An antibody Fv against Devosia cytochrome c

A tyrosine on one helix of this target lay against a cluster of antibody side chains, with leucines and acidic residues nearby. The target was cytochrome c from an unclassified Devosia, possibly a single domain of it. All structures and outcomes here were computed from models of the interface, and none was measured.

Target sequence: MTDGEQIYKYHCWNCHGEGPGKPGTTALAALHGDSLPAVLEERTDLDPEYIRYLVRNGVSIMPHFRQTHISDTQLEALVDYLTRNNLQ

Starting antibody: VH: EVQLVQSGAEVKKPGSSVKVSCKASGGISNNLSVSWVRQAPGQGLEWMGGYNSFRGTTNYAQKFQGRVTITADESTSTAYMELSSLRSEDTAVYYCARHLNFSLGDDPGLTQVLLYWGQGTLVTVSS VL: DIQMTQSPSSLSASVGDRVTITCRASQSISTYLNWYQQKPGKAPKLLIYDADWLLSGVPSRFSGSGSGTDFTLTISSLQPEDFATYYCQQSYSDVATFGQGTKLEIK

Structure prediction before any mutation:
Amino acid sequence: MTDGEQIYKYHCWNCHGEGPGKPGTTALAALHGDSLPAVLEERTDLDPEYIRYLVRNGVSIMPHFRQTHISDTQLEALVDYLTRNNLQ
Amino acid sequence: EVQLVQSGAEVKKPGSSVKVSCKASGGISNNLSVSWVRQAPGQGLEWMGGYNSFRGTTNYAQKFQGRVTITADESTSTAYMELSSLRSEDTAVYYCARHLNFSLGDDPGLTQVLLYWGQGTLVTVSS
Amino acid sequence: DIQMTQSPSSLSASVGDRVTITCRASQSISTYLNWYQQKPGKAPKLLIYDADWLLSGVPSRFSGSGSGTDFTLTISSLQPEDFATYYCQQSYSDVATFGQGTKLEIK
């Protein structure tokens, strides 16, 4: 069974989790300061299409993930998880 | 889902001004980056200008520089476009379009990807 | 402002045909080229951005290619719902520009 939270914890948490030693969180904090949350799980404004783009293409030091690492079905579950707090 | 609802159709006389509003809902964020695009009857799309809410900057197509003013009110999630000194050739449907939210990346070439579009506002300029 | 030129201006084709629409920029725009579809009386709809990235929900018969100054939109097997006007748009500059459009009609 694919679970968006489990996929996030397995592939994304080590770089985007809360706390020190998280290079994705550190990079987003440097980019936005206090204007947007640096921890991805706290965001409420993520576009599903851009998550798909970044997972597949990477950005800067963030690696891309091919379908053999995150399947298309798993990617949709991840997108649903990360956008769960977007306003209705 | 993000929805963009524009103000209603307007009939204007030459020499006057029009101000069209574009309200975002259904996915409101503090990142209201919007372009304004017009389309005259039977013609193609024409980018007029845009607002980048991440940088607080506004850019205009050279053709409209000096006649168009684009503003945004982030507290109401509403963008505005005002076009002055109207002429008959300004008769068109005016669209607002929200940009892709590029806040997870740093690629400036993706900031003006026009992901969500309003329904359009017909502005008719006639004597 | 960067000028975008589409070819052809109009095209007649049959269901099942493969069609190709081209877009040329007046200067290099890297891969920052987006494609839109517009049906009469409707707002445009984004199909492709970053030259070749297909939006979720857009049929796989659509594809984009190119970099620099020359870009192509291809529809591999035309369907009845694909008869529309197609626009390219560069987002390389802070001042975006559209091509003049390509009207795709039933033969």

Numbering runs sequentially along each chain and follows no antibody scheme. That tyrosine was target Y50, approached by heavy-chain CDR-H3, while light-chain CDR-L2 lay along target E49, R52, Y53 and R56. Each variant was compared with the parent sequence, meaning the best design up to that point.

The first variant was heavy-chain I28S/L100F/L110I. I28, in CDR-H1, grazed target L87; in CDR-H3, L100 rested on target Y50 and L110 on Y50 and Y53. It came out behind in the prediction. No reliable pose emerged, so contacts could not explain the loss, although a rigid ring or a branch near the backbone may have fitted poorly against the tyrosines.

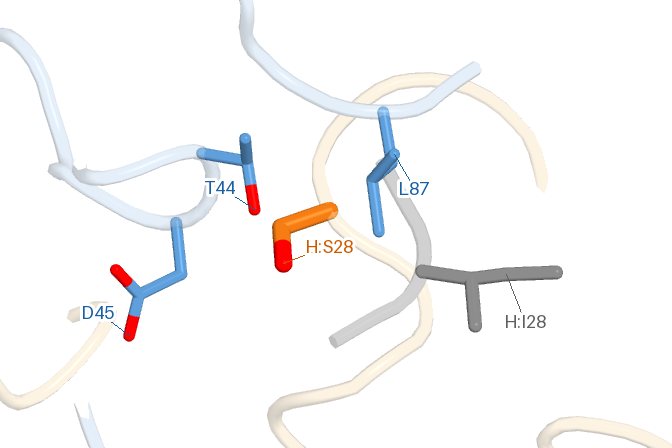
Heavy-chain I28S near target T44, D45 and L87, with the old side chain gray, the new one orange and target residues blue. Each close-up shows one of several predicted models, with close polar atoms joined by dashes; some don't hold up in repeat predictions, and the text doesn't count them.

Next came heavy-chain F102L with light-chain S56H. F102 lay against target Y50, while S56, in CDR-L2, touched target R52 and hydrogen-bonded to E49 through its backbone. The prediction put this pair ahead, and it became the parent sequence. The leucine still met Y50, and the histidine kept the serine's contacts while adding packing and a hydrogen bond with target E76. That longer reach plausibly helped, though neither mutation was tested alone.

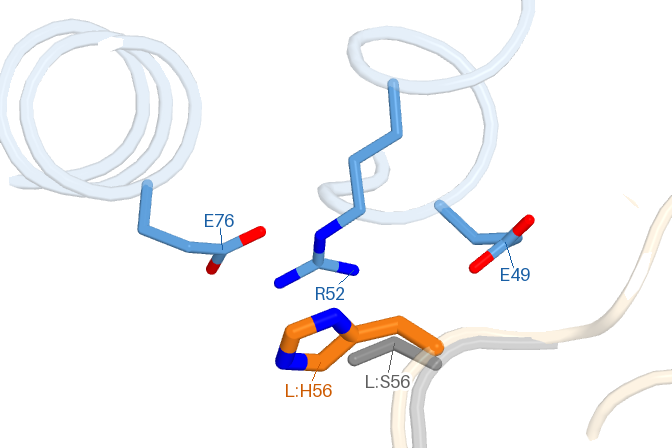
Light-chain S56H with target E49, R52 and E76.

Heavy-chain L100Y/D107Q changed a leucine now touching target E49 and Y50, and a CDR-H3 aspartate that only brushed Y50 and Y53. This variant fell far behind in the prediction, without a dependable pose. As in the first variant, an aromatic ring at position 100 was a possible culprit.

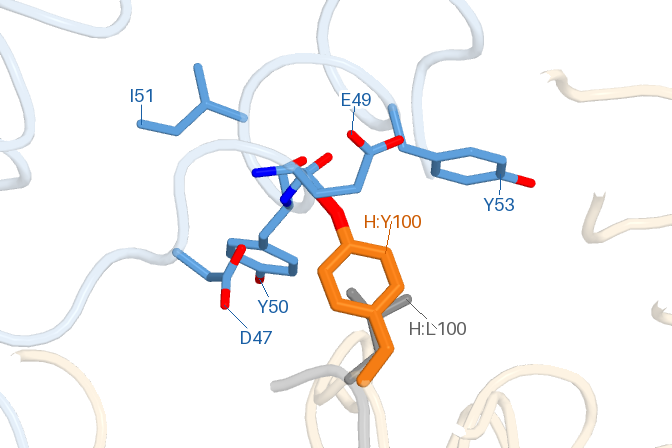
Heavy-chain L100Y among target D47, E49, Y50 and Y53.

In heavy-chain L102T/L115Q, the first leucine had leaned on target Y50 and the second, late in CDR-H3, had skimmed D47 and E49. The result was about level, so the parent sequence stayed. Both replacements kept the same partners, and gains elsewhere accompanied lost hydrogen bonds. Apparently neither position strictly needed a hydrophobic side chain.

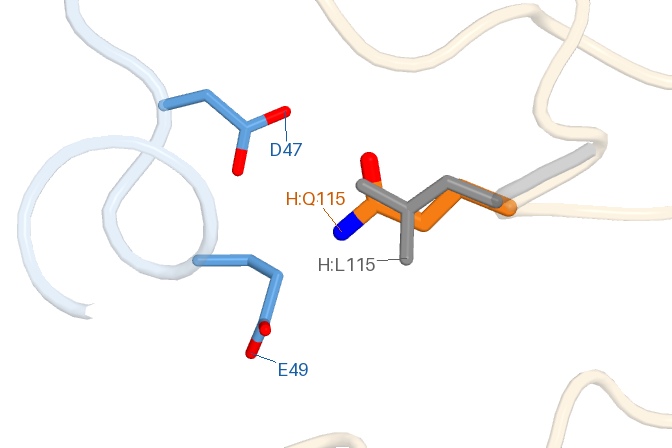
Heavy-chain L115Q beside target D47 and E49.

Heavy-chain L104F was paired with light-chain Y49K. L104, in CDR-H3, nestled among target L46, Y50 and L54; the framework residue Y49 touched target E49 and Y53 and hydrogen-bonded to E49. The pair came out far behind in the prediction, and its placement was uncertain. Phenylalanine might have crowded the hydrophobic patch, or lysine might have been a poor substitute for a ring against Y53.

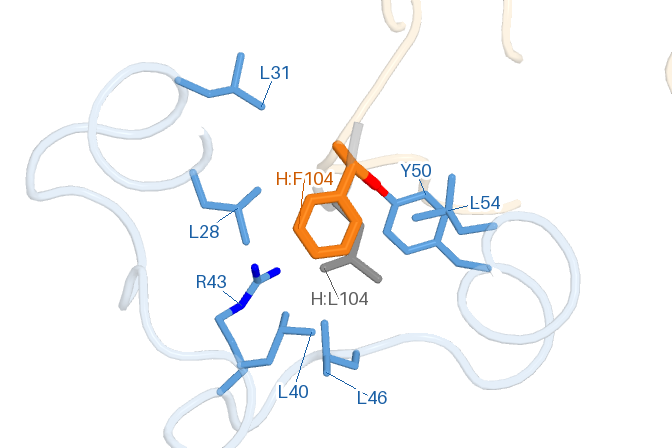
Heavy-chain L104F with target L28, L46, Y50 and L54.

Heavy-chain L102E/S103T/L110M lay entirely within CDR-H3. L102 touched target Y50, L110 touched Y53, and S103 hydrogen-bonded to target R43 and, through its backbone, to H32. This variant came out ahead in the prediction and was carried forward. Threonine kept the serine's bonds and added packing against target H32 and L36, as its extra methyl group would allow. Flexible methionine spanned Y50 and Y53, and glutamate still lay on Y50. The added packing may have driven the gain, which came even though light-chain H56 lost its hydrogen bond to target E76.

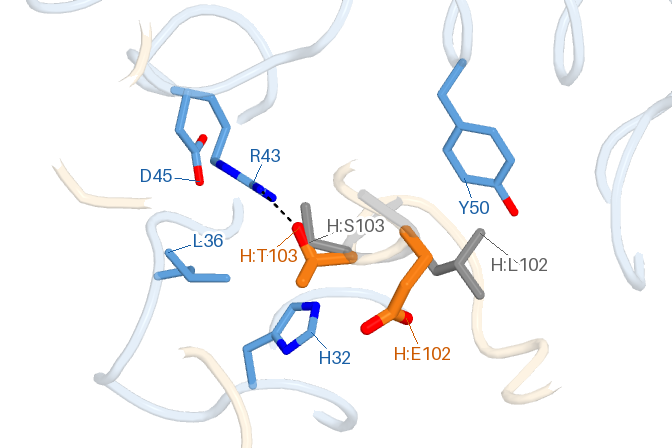
Heavy-chain S103T and L102E with target H32, L36, R43 and Y50.

Heavy-chain F54Y/G105T followed. F54, in CDR-H2, had come to rest on target L36, and G105, in CDR-H3, lay only loosely near target L31, Y50, L54 and V59. In the prediction this pair moved ahead, becoming the new parent sequence. Tyrosine retained L36 and added a hydrogen bond to target D45. Threonine hydrogen-bonded to Y50 and fitted against Y50, L54 and V59, apparently filling space that glycine had left empty. Each mutation supplied a hydroxyl near a polar partner, and either or both could have mattered.

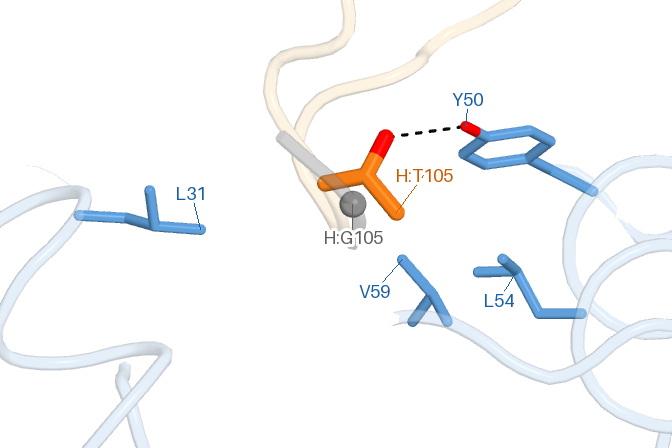
Heavy-chain G105T with target L31, Y50, L54 and V59.

Heavy-chain L100R came with light-chain H56Y. The leucine sat against target D47 and Y50, and the histidine against R52 and E76, with its backbone bonded to E49. The prediction left this variant far behind and gave no trustworthy pose. Arginine might seem suited to the nearby acids, but its length, or the larger ring at light-chain position 56, may have been hard to accommodate.

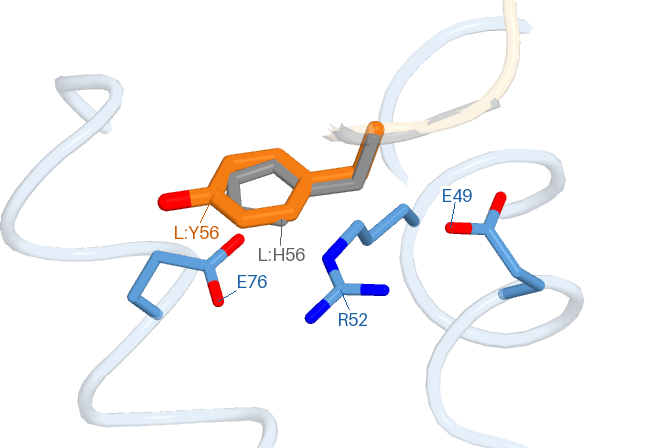
Light-chain H56Y, laid onto the earlier design's pose, with target E49, R52 and E76.

Heavy-chain R98K/D106S altered two CDR-H3 residues: R98 formed a salt bridge with target D47, and D106 touched target L31. It finished behind in the prediction. Lysine made no lasting contact with the target, and serine only grazed L31. Keeping the positive charge had not kept the salt bridge, perhaps because that required arginine's reach and broad guanidinium group.

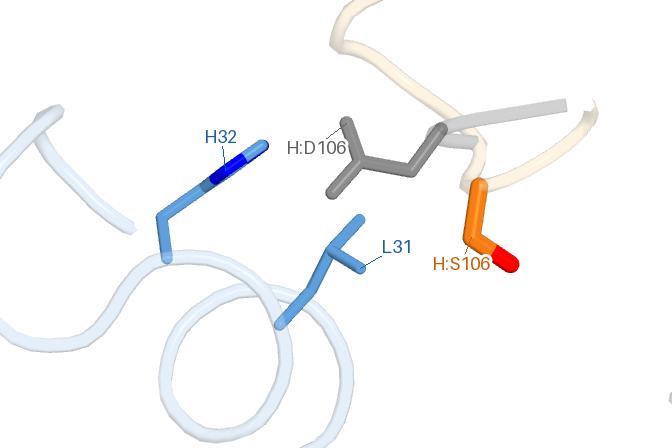
Heavy-chain D106S near target L31 and H32.

Then came heavy-chain G26L/N30D/E102D. In CDR-H1, G26 skimmed target L87 and Q88 and N30 rested on L87, while E102 touched target Y50. The prediction was essentially a tie, and the parent sequence was kept. The leucine found no stable partner, D30 sat near the like-charged target D45, and D102 largely withdrew from Y50. A backbone hydrogen bond between heavy-chain G27 and target L87 also vanished. That all this cost so little suggested these contacts were secondary.

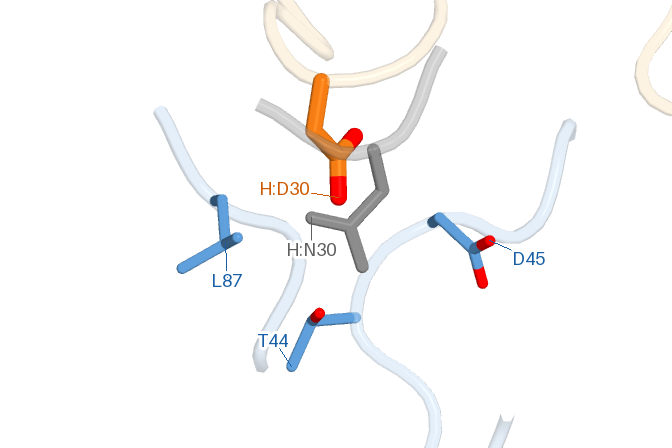
Heavy-chain N30D near target T44, D45 and L87.

Heavy-chain L104I was combined with light-chain Y49W. L104 now contacted target L28, L46, Y50 and L54, while Y49 lay on target Y53 and hydrogen-bonded to the E49 backbone. This combination came out behind in the prediction. Isoleucine kept its other partners but missed L28; tryptophan hydrogen-bonded to E49 and spread over E49, Y50 and Y53. The patch may have preferred leucine's shape, or the larger ring may have disturbed its neighbor, light-chain W53, which lost touch with target N57.

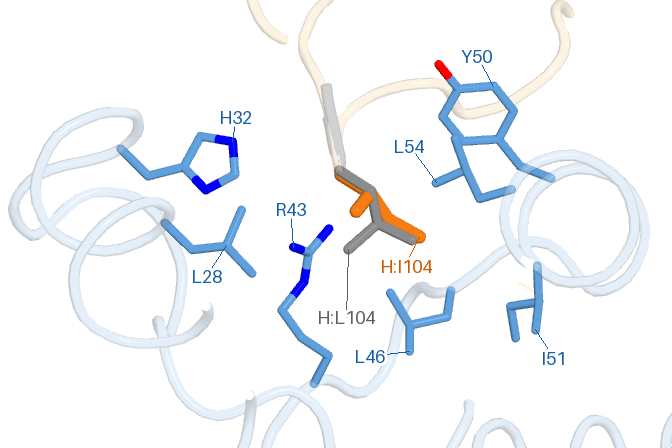
Heavy-chain L104I with target L28, L46, Y50 and L54.

In heavy-chain G27D/Y116H, the glycine had shared a backbone hydrogen bond with target L87, and the tyrosine, at the end of CDR-H3, had just reached target D47. The variant trailed in the prediction. Aspartate only brushed L87, histidine had no persistent contact, and heavy-chain Y54 and N101 each lost a hydrogen bond to target D45. Replacing a flexible glycine with an acid near D45 may have unsettled that region.

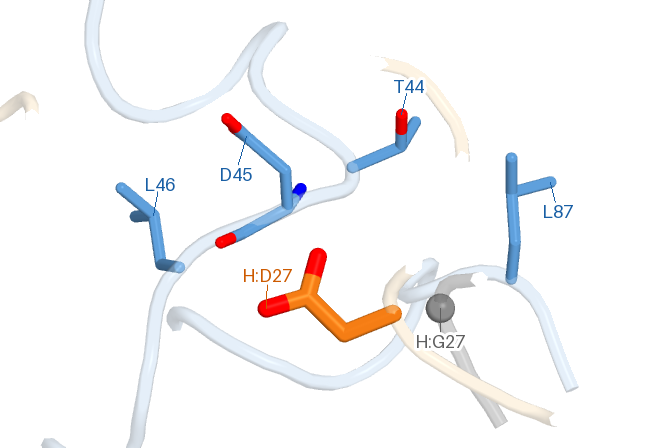
Heavy-chain G27D near target D45, L46 and L87.

Heavy-chain I28M/L104E replaced an isoleucine at the fringe of target L87 and the leucine seated among target L28, L46, Y50 and L54. It came out far behind in the prediction. Methionine reached target D45, L46 and D47, and glutamate formed a salt bridge with target R43 while still touching Y50 and L54. However, the glutamate gave up L28 and L46, and hydrogen bonds to D45 were lost elsewhere. The new salt bridge probably could not repay the cost of putting a charge in a hydrophobic patch.

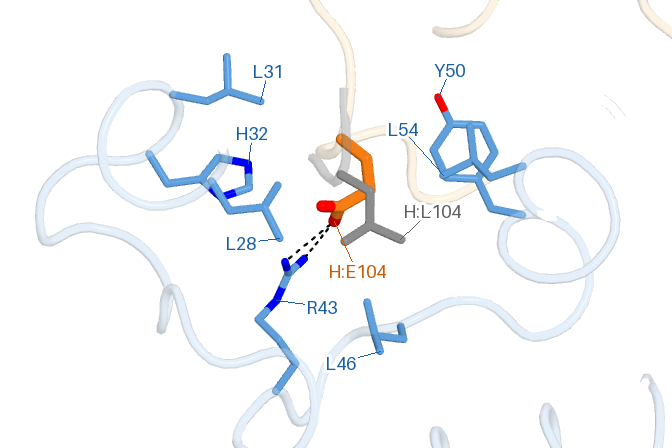
Heavy-chain L104E with target L28, R43, L46, Y50 and L54.

Heavy-chain L100F/L104Y exchanged both the leucine on target D47 and Y50 and the leucine in that patch. The prediction placed it far behind. F100 touched target E49 and Y50, but Y104 had left the patch and merely grazed target H32. Heavy-chain R98 lost its salt bridge, and heavy-chain Y54 let go of target L36 and D45. The rings seemed to have forced a different fit.

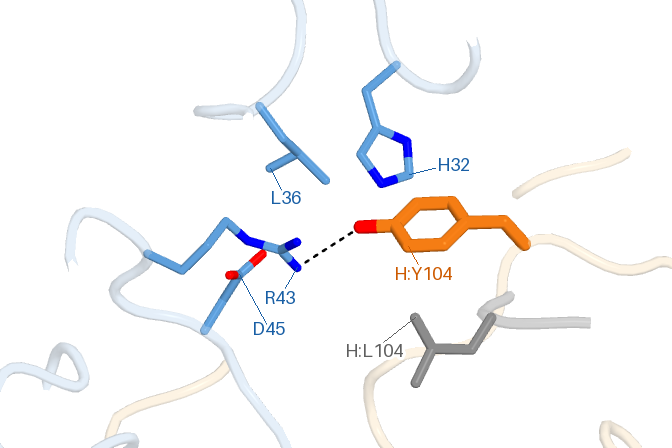
Heavy-chain L104Y, with the old binder laid onto the new pose, near target H32, L36, R43 and D45.

Heavy-chain L100F was also tried with light-chain Y49F. Again the leucine had touched target D47 and Y50, and the tyrosine had lain on Y53 and bonded to the E49 backbone. This variant landed far behind in the prediction. F100 met E49 and Y50 but not D47, while F49 kept Y53 but lacked a hydroxyl for the hydrogen bond. Either change could have been costly, though the result fitted the pattern of bulkier residues faring poorly at heavy-chain position 100.

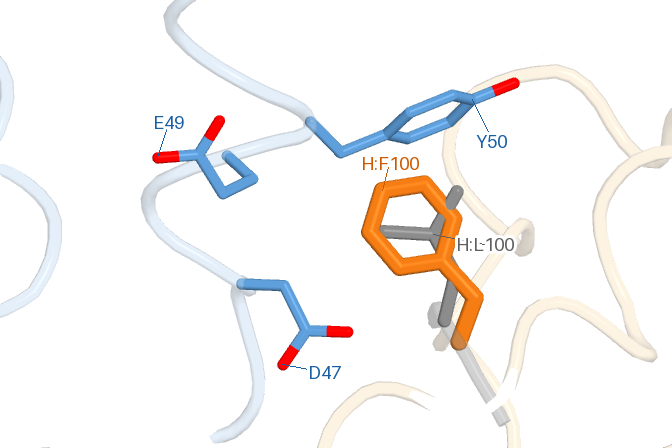
Heavy-chain L100F with target D47, E49 and Y50.

In heavy-chain Y54L/L100Y/L115Y, Y54 had contacted target L36 and hydrogen-bonded to D45, L100 had touched D47 and Y50, and L115 had rested on E49. The variant came out far behind in the prediction, with no credible pose to inspect. Leucine could not have supplied the bond to D45, and the new tyrosines may have crowded the same stretch of the target.

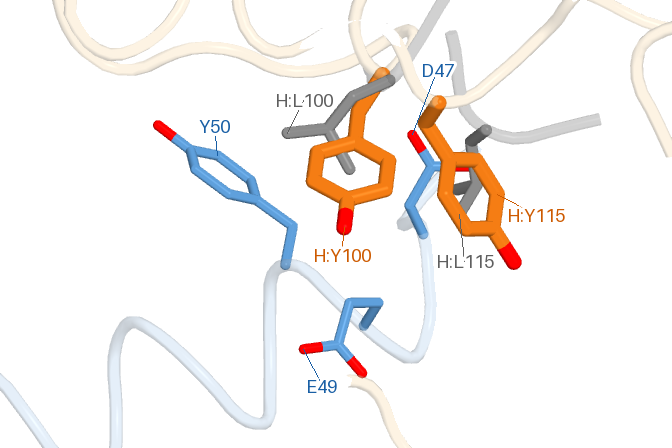
Heavy-chain L100Y and L115Y with target D47, E49 and Y50.

The best design overall was the parent sequence established by F54Y/G105T. Relative to the start, it carried heavy-chain F54Y/F102E/S103T/G105T/L110M and light-chain S56H. It came out far ahead of the starting antibody in the prediction, although its modelled interface was only moderately certain.

Final antibody: VH: EVQLVQSGAEVKKPGSSVKVSCKASGGISNNLSVSWVRQAPGQGLEWMGGYNSYRGTTNYAQKFQGRVTITADESTSTAYMELSSLRSEDTAVYYCARHLNETLTDDPGMTQVLLYWGQGTLVTVSS VL: DIQMTQSPSSLSASVGDRVTITCRASQSISTYLNWYQQKPGKAPKLLIYDADWLLHGVPSRFSGSGSGTDFTLTISSLQPEDFATYYCQQSYSDVATFGQGTKLEIK

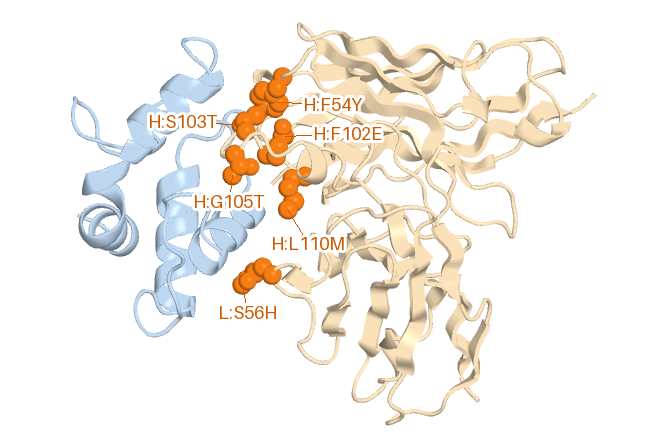
The whole final complex, with the target pale blue, the binder pale orange and side chains that differ from the start as orange spheres.

So what did this target want? Since mutations always came in groups, preferences at single positions remain inferences. The predictions favored close packing around target Y50: leucines at heavy-chain 100 and 104, the latter reaching target L28, L46 and L54, small threonines at heavy-chain 103 and 105, and a flexible methionine at heavy-chain 110 bridging Y50 and Y53. Around that core, they favored heavy-chain R98 paired with target D47, and heavy-chain Y54 and N101 hydrogen-bonded to D45. Light-chain Y49, D50 and W53 covered target Y53, and light-chain H56 reached R52 and E76. Heavy-chain 102 accepted varied side chains.

The predictions disfavored variants with aromatic or charged residues at heavy-chain 100 or 104, an acid at heavy-chain 27, lysine at heavy-chain 98, or a replacement for light-chain Y49. On the whole, they favored modest additions that kept existing hydrogen bonds and filled nearby space.